Researcher: The target is human Sushi domain-containing protein 2 (SUSD2): RLASAFGDPHFVTFDGTNFTFNGRGEYVLLEAALTDLRVQARAQPGTMSNGTETRGTGLTAVAVQEGNSDVVEVRLANRTGGLEVLLNQEVLSFTEQSWMDLKGMFLSVAAGDRVSIMLASGAGLEVSVQGPFLSVSVLLPEKFLTHTHGLLGTLNNDPTDDFTLHSGRVLPPGTSPQELFLFGANWTVHNASSL

The starting antibody Fv, numbered sequentially along each chain, is: VH: QVTLVESGGGVVQPGRSLRLSCAFSGFSLSTSGVGVGWIRQAPGKGLEWVAHIYWDDDKRYNPALKSRFTISRDNSKNTLYLQMNSLRAEDTAVYFCARDRYYDSGYWAFDIWGQGTTVTVSS VL: DIQMTQSPSFLSASVGDRVSITCKASQGISSYVAWYQQKPGKAPKLLIYAASTLQSGVPDRFSGSGSGTDFTLTISSLQPEDFATYYCQQLNSYPLTFGQGTKLEIK

Structure prediction before any mutation:
């Protein structure tokens, strides 16, 4: 099952719910206890070509860890465009090869602006550049059914509970754009949980 | 049924200070995706954005005014304030309070406005 | 700062006419544009947000179009209550800026 986050930032959950949340900070996209999978993203204002700050935000980094795997972060590269990949907070080089077999995951890089990550569970992430921001896609195998939480929703074939807060409380269908900030803010990553 | 009502305008001498208030009802600034701000209009002139504040206390200012103007709020009273210091003749304007509303996909607009309060700076 | 330039500054038209007001941004702002109507002695009223989306309660004779740098507000058949001053505003980046206004008068 596929979920994605792209643009300013627009989210499509695993069950197909669409929403936009213009947050700034770090957020939980996905937690799945089944494999101890954690995916987090950073949202920031964009910068116009003339240096002015945009009012809207988008994703600029994503980080992933599953169980005892290495921690991988993919972020926009400073000043040069394209993507940077960090392994356990250290920048990797792909000048000699376009892939790496890491602890608990496999990375590949295409054209300097697309990174694919395959996890031991069969879960996958694809990260690409989209304008001043990232586009992120997450693919989960069937065994994750009923086991996901976060901004990408619950994977249970029921989109009506995709806006489930950290506490378990569910915001109803038709939640206003203003109330969606409550949902987004509820999934904020605090320093102790940051990857 | 959303309303905003400005008060605190008047005639003041250059160099003095003035605090404007905006009492609003029908919504709460504690609601995510809501902001309230100040826009001013000099006599016979266009609209100029002054400052606004969001539900999470994020504050943004027109850079030309930031050194002299401070926006604040009191959520218990549903009230927005604009502290204006070192007033000048060019600050003479009608000052509107307006709700800044989030729609979708990063789109915002000032959807509900008060009727304004007039500030005149002259000797 | 992003400059918003409206054309024309002044427009004279008759009831029933179709009129268009343009707004040009000094750099690309996607569709982050709103349009406002202001009558003398009154506060502005939101007409259009996101360049083309009509605010609730606004008559459908108002429409907006454009993306990038060039934006247009159109009134398809003027009514007596439409004689007012119209402003565009960019909401893409700080500081938020308005066009200088277009005054629409009855001929």

Modeller: Every structure and effect described here comes from computational prediction, not measurement.

Researcher: The first mutant combines VH D100E and VL G28V. The starting design has no reliable pose, so the old contacts are unknown. Could this pair weaken the interaction?

Modeller: Unlikely; predicted binding stays equally poor. The antibody still cannot be placed confidently, and the start remains the running best.

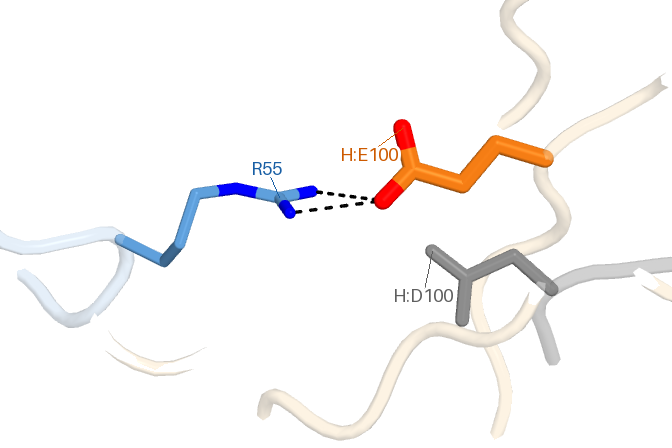
VH D100E is shown near target R55, with the old side chain gray, the new one orange and the target blue. Dashes in these pictures mark polar contacts in a single prediction; some don't hold up in repeat predictions, and the text doesn't count them.

Researcher: Would you expect VH Y54W, VH W55Y and VL S93T, also without known contacts, to help the binder engage?

Modeller: No, predicted engagement seems unaffected. No dependable pose emerges, so none is kept.

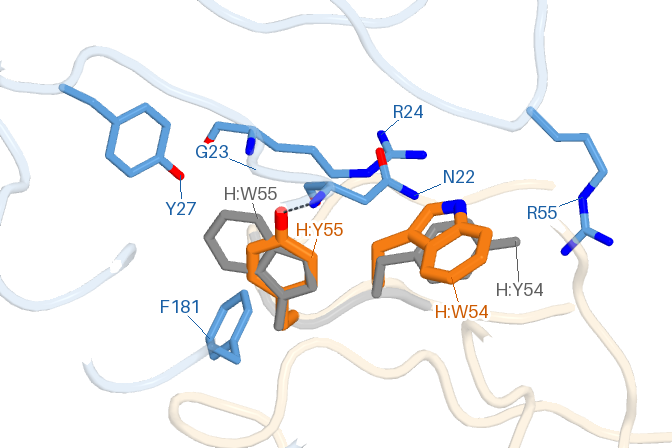
VH Y54W and W55Y appear near target R24, R55 and F181, with the old binder overlaid on the new pose.

Researcher: Up, down or flat: how do VH S32L, G35D and H52E affect binding of that same unplaced design?

Modeller: Sharply up, in the prediction, making this the running best. VH L32 rests against target F181 and L182, while VH D35 and E52 both form salt bridges with target R55. Leucine probably suits that hydrophobic helix surface and the acids complement the arginine, though no substitution can take sole credit.

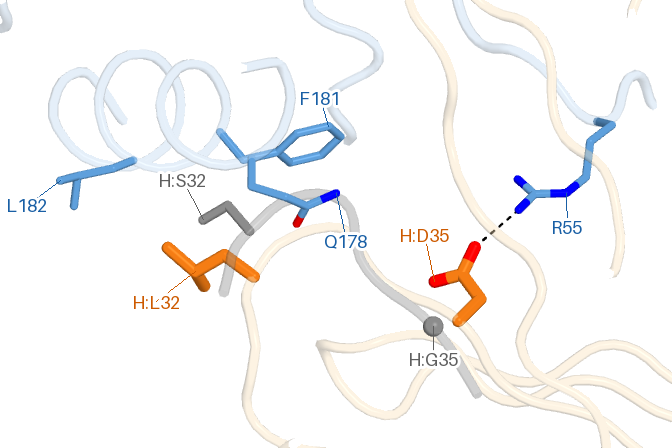
VH S32L and G35D are shown with target R55, Q178, F181 and L182.

Researcher: Consider VH D56Q, replacing an aspartate that forms a salt bridge with target R24. Does it raise, lower or preserve binding?

Modeller: It roughly preserves predicted binding. Glutamine hydrogen-bonds to target Y27 and the R24 backbone, perhaps offsetting the lost charge pair. The running best keeps aspartate.

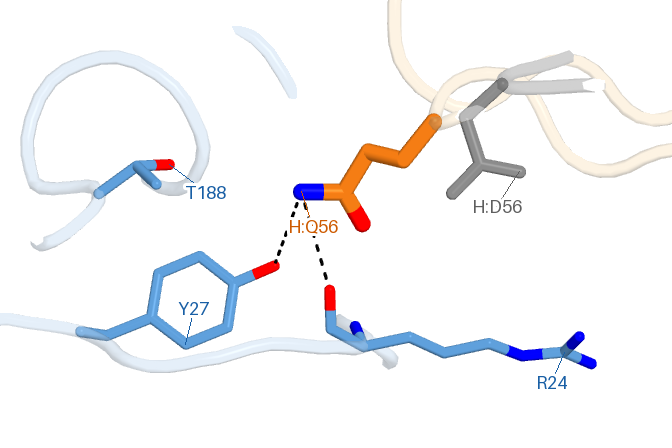
VH D56Q is shown with target R24, Y27 and T188.

Researcher: VL A50 has no consistent target contact, and VL N92 shares a backbone hydrogen bond with target R55. Would VL A50D with N92H be a step backward?

Modeller: No, the prediction is more like standing still. VL D50 makes no stable contact, while VL H92 adds packing against target M48 and keeps the backbone bond, which needs no particular side chain. The running best is unchanged.

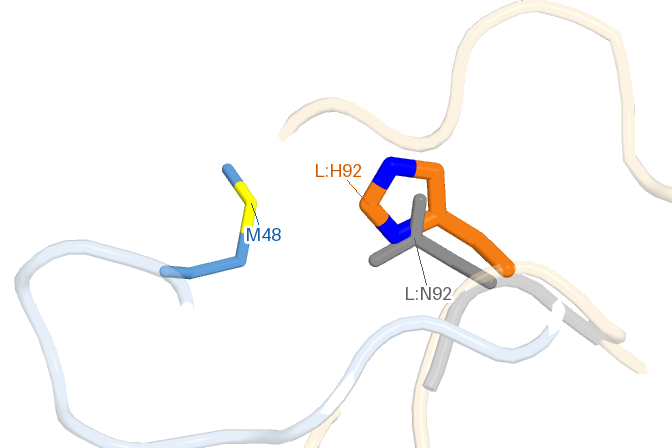
VL N92H is shown beside target M48.

Researcher: In CDR-H2, VH Y54 lies against target R24, and VH W55 against target F181. Do VH Y54W and W55Y represent an improvement?

Modeller: Yes, a predicted improvement, and both carry forward. VH W54 spans target R24, P45 and T57, while VH Y55 keeps the contact with target F181. The larger ring at VH 54 may cover the surface better. This pair did nothing for the starting design alongside VL S93T, so it probably needs an established interface.

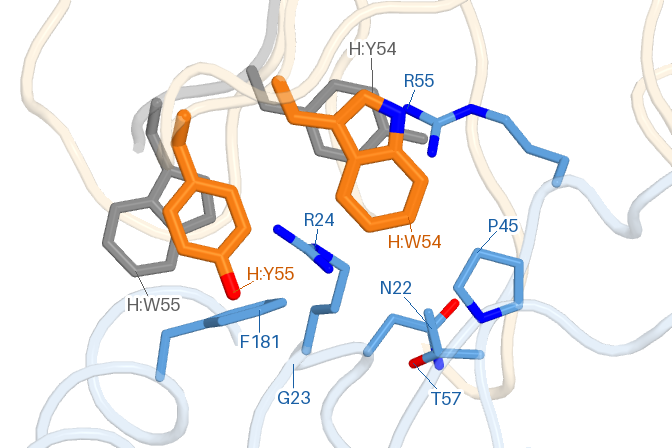
VH Y54W and W55Y are shown with target R24, P45, T57 and F181.

Researcher: Next come VH L32N, Y55S, D58Y, Y102Q and W108Q. The old leucine touches target F181 and L182, VH Y55 touches target F181, and VH D58 pairs with target R24. VH Y102 contacts target T20, F21, N22, P177, Q178 and F181, and VH W108 meets target N22 and R55. Could these weaken the interaction?

Modeller: Yes, they are predicted to weaken it greatly, and they are discarded. No trustworthy pose remains. Replacing four hydrophobic or aromatic side chains with polar ones while removing a salt bridge probably strips away too much, but individual blame is unclear.

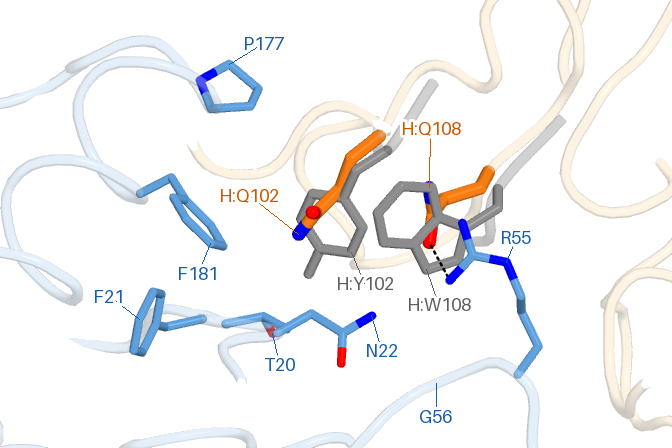
VH Y102Q and W108Q are shown with target T20, F21, N22, R55, P177 and F181.

Researcher: VH G33 grazes target Q178 and F181, and VH W108 hydrogen-bonds to target N22 and packs against it and R55. VL L91 brushes that arginine, and VL N92 bonds to its backbone. Would you expect VH G33I and W108Q with VL L91Q and N92Y to help?

Modeller: No, they are expected to hinder engagement, so none stays. VH I33 packs against target Q178 and F181, and VL Y92 against target M48. VH Q108 hydrogen-bonds to target R55, which VL Q91 only skims. However, the tryptophan packing disappears and VH L32 loses target F181, which may outweigh the gains.

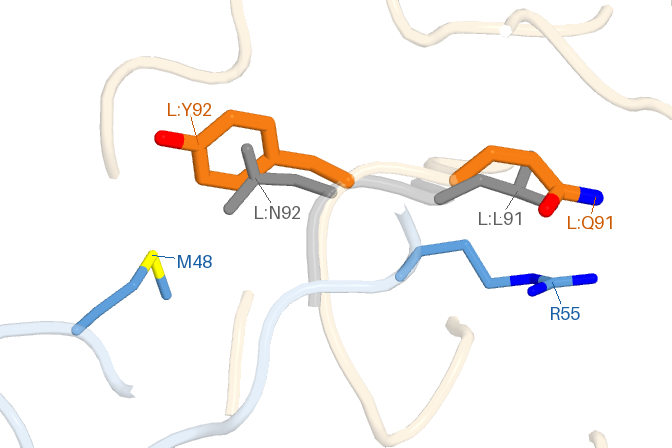
VL N92Y and L91Q are shown with target M48 and R55.

Researcher: Now take VH V34Y, G106R and Y107G with VL A50D and N92H. VH V34 grazes target Q178, the VH G106 backbone bonds to target D8, and VL N92 bonds to the target R55 backbone. VH Y107 and VL A50 lack stable contacts. Up, down or flat?

Modeller: Up, as modelled, and all five enter the running best. VH Y34 still only grazes the target, VL H92 keeps the backbone bond, and the other three make no lasting contact. Elsewhere, the VH R101 backbone gains a hydrogen bond to target R55, while VH D35 loses its salt bridge there. The direct contacts don't explain the gain; a reshaped CDR-H3 is one possibility.

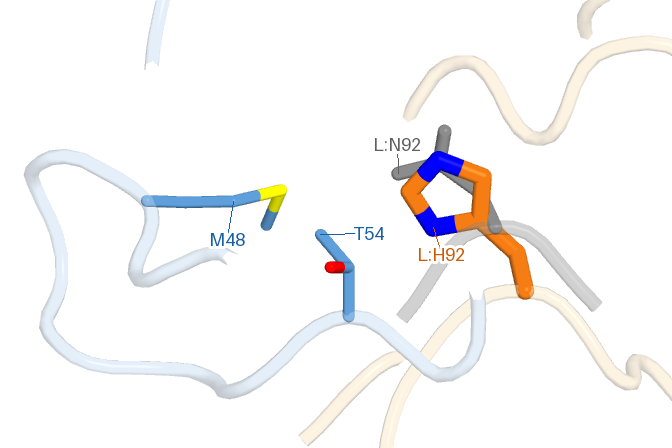
VL N92H is shown with target M48 and T54.

Researcher: VL S93 lightly touches target M48 and T52 through R55. Does VL S93T raise, lower or preserve binding?

Modeller: It preserves computed binding. Threonine skims much the same loop, so its extra methyl seems to add little. VH E52 loses its salt bridge with target R55 without evident cost. Serine stays.

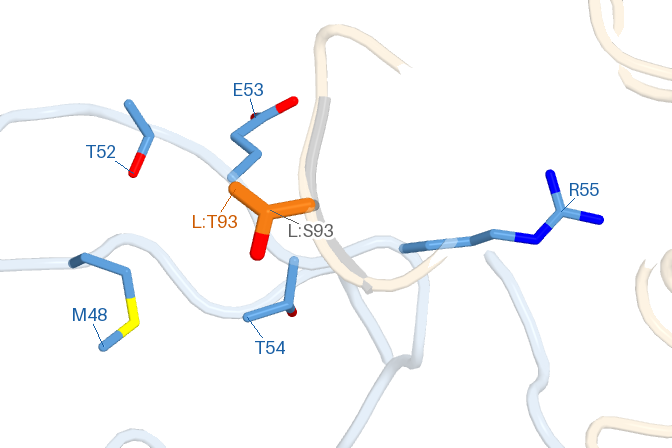
VL S93T is shown with target M48 and T52 through R55.

Researcher: Neither VH R106 nor VL D50 contacts the target consistently. Would VH R106S with VL D50A be a step backward?

Modeller: Yes, predicted binding worsens greatly, and the running best stands. Neither replacement makes a stable contact either. Other contacts shift, with VH L32 losing target L182, so the effect may be indirect.

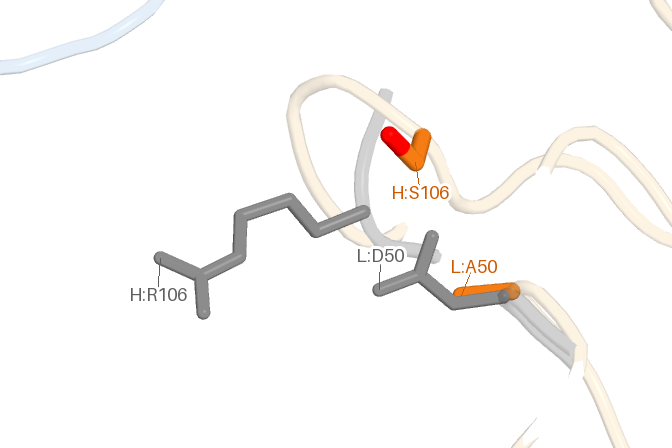
VH R106S and VL D50A appear with the old binder overlaid on the new pose and no target residue close enough to draw.

Researcher: Does VH R106S, at that noncontacting position, represent an improvement when paired with VL L96Y, whose leucine just brushes target R55?

Modeller: No, a slight predicted regression, so neither is kept. VL Y96 packs against and hydrogen-bonds to target R55, but VH E52 loses its salt bridge there. VH S106 stays out of steady contact. The tyrosine might partly offset a cost from the serine, but neither is tested alone.

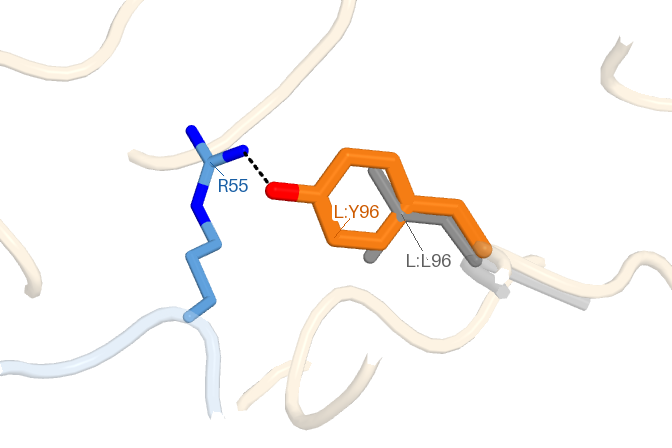
VL L96Y is shown beside target R55.

Researcher: Could VH R106S with VL D50K, again replacing two residues without stable contacts, weaken the interaction?

Modeller: Yes, the prediction is weaker, and both are dropped. Neither newcomer holds a contact, and VH R101 loses its backbone bond to target R55. Lysine at VL 50 costs less than alanine did, so a simple need for negative charge there seems unlikely.

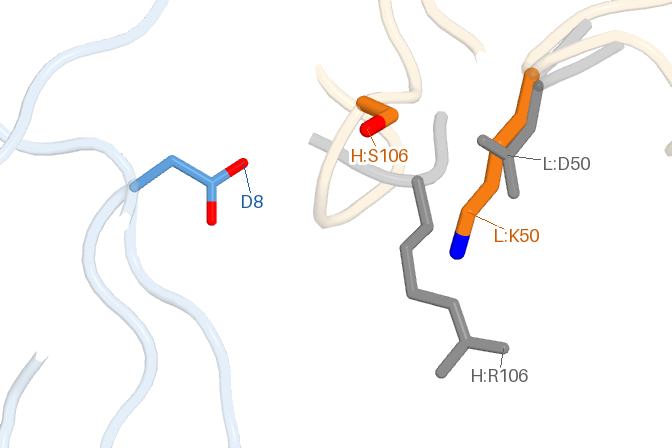
VH R106S and VL D50K appear with target D8, with the old binder overlaid on the new pose.

Researcher: VL Y94 lies against target R55 and shares a backbone hydrogen bond with target E53. Would you expect VL Y94S to help?

Modeller: No, it should slightly hinder modelled engagement, so tyrosine stays. Serine keeps the backbone bond but loses the ring's packing against the arginine, which probably accounts for the small cost.

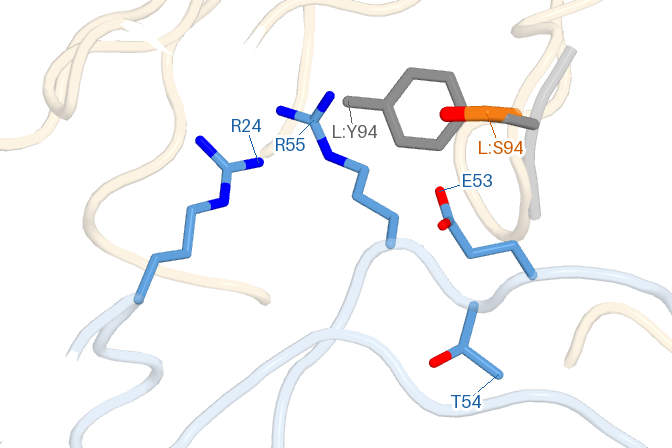
VL Y94S is shown with target R24, E53, T54 and R55.

Researcher: Which design is best overall?

Modeller: The one carrying VH S32L, V34Y, G35D, H52E, Y54W, W55Y, G106R and Y107G with VL A50D and N92H. It has a confident interface and far better predicted binding than the start: VH: QVTLVESGGGVVQPGRSLRLSCAFSGFSLSTLGYDVGWIRQAPGKGLEWVAEIWYDDDKRYNPALKSRFTISRDNSKNTLYLQMNSLRAEDTAVYFCARDRYYDSRGWAFDIWGQGTTVTVSS VL: DIQMTQSPSFLSASVGDRVSITCKASQGISSYVAWYQQKPGKAPKLLIYDASTLQSGVPDRFSGSGSGTDFTLTISSLQPEDFATYYCQQLHSYPLTFGQGTKLEIK

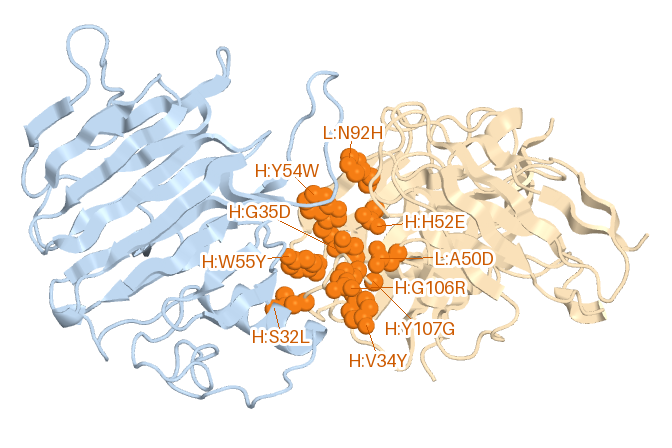
The final complex shows the target in pale blue and the binder in pale orange, with side chains that differ from the start as orange spheres.

Researcher: What does this target want from a binder?

Modeller: The predictions favor acids and aromatic rings around two arginines. Target R24 pairs with VH D35 and D56 and lies against VH W54, Y55 and Y102. Target R55 pairs with VH E52 and D100 and lies against VH Y102, VH W108 and VL Y94. Nearby, target E53 takes a positive partner, VH R60.

They also favor hydrophobic cover on the target helix bearing P177, F181 and L182, supplied by VH L32, Y55, Y102 and Y103. VH 56, VL 92 and VL 93 tolerate some change. Avoid trading the packing side chains for small or polar ones, and keep VH R106 with VL D50: although neither holds a steady contact, every mutant giving up that arginine is predicted to bind less well.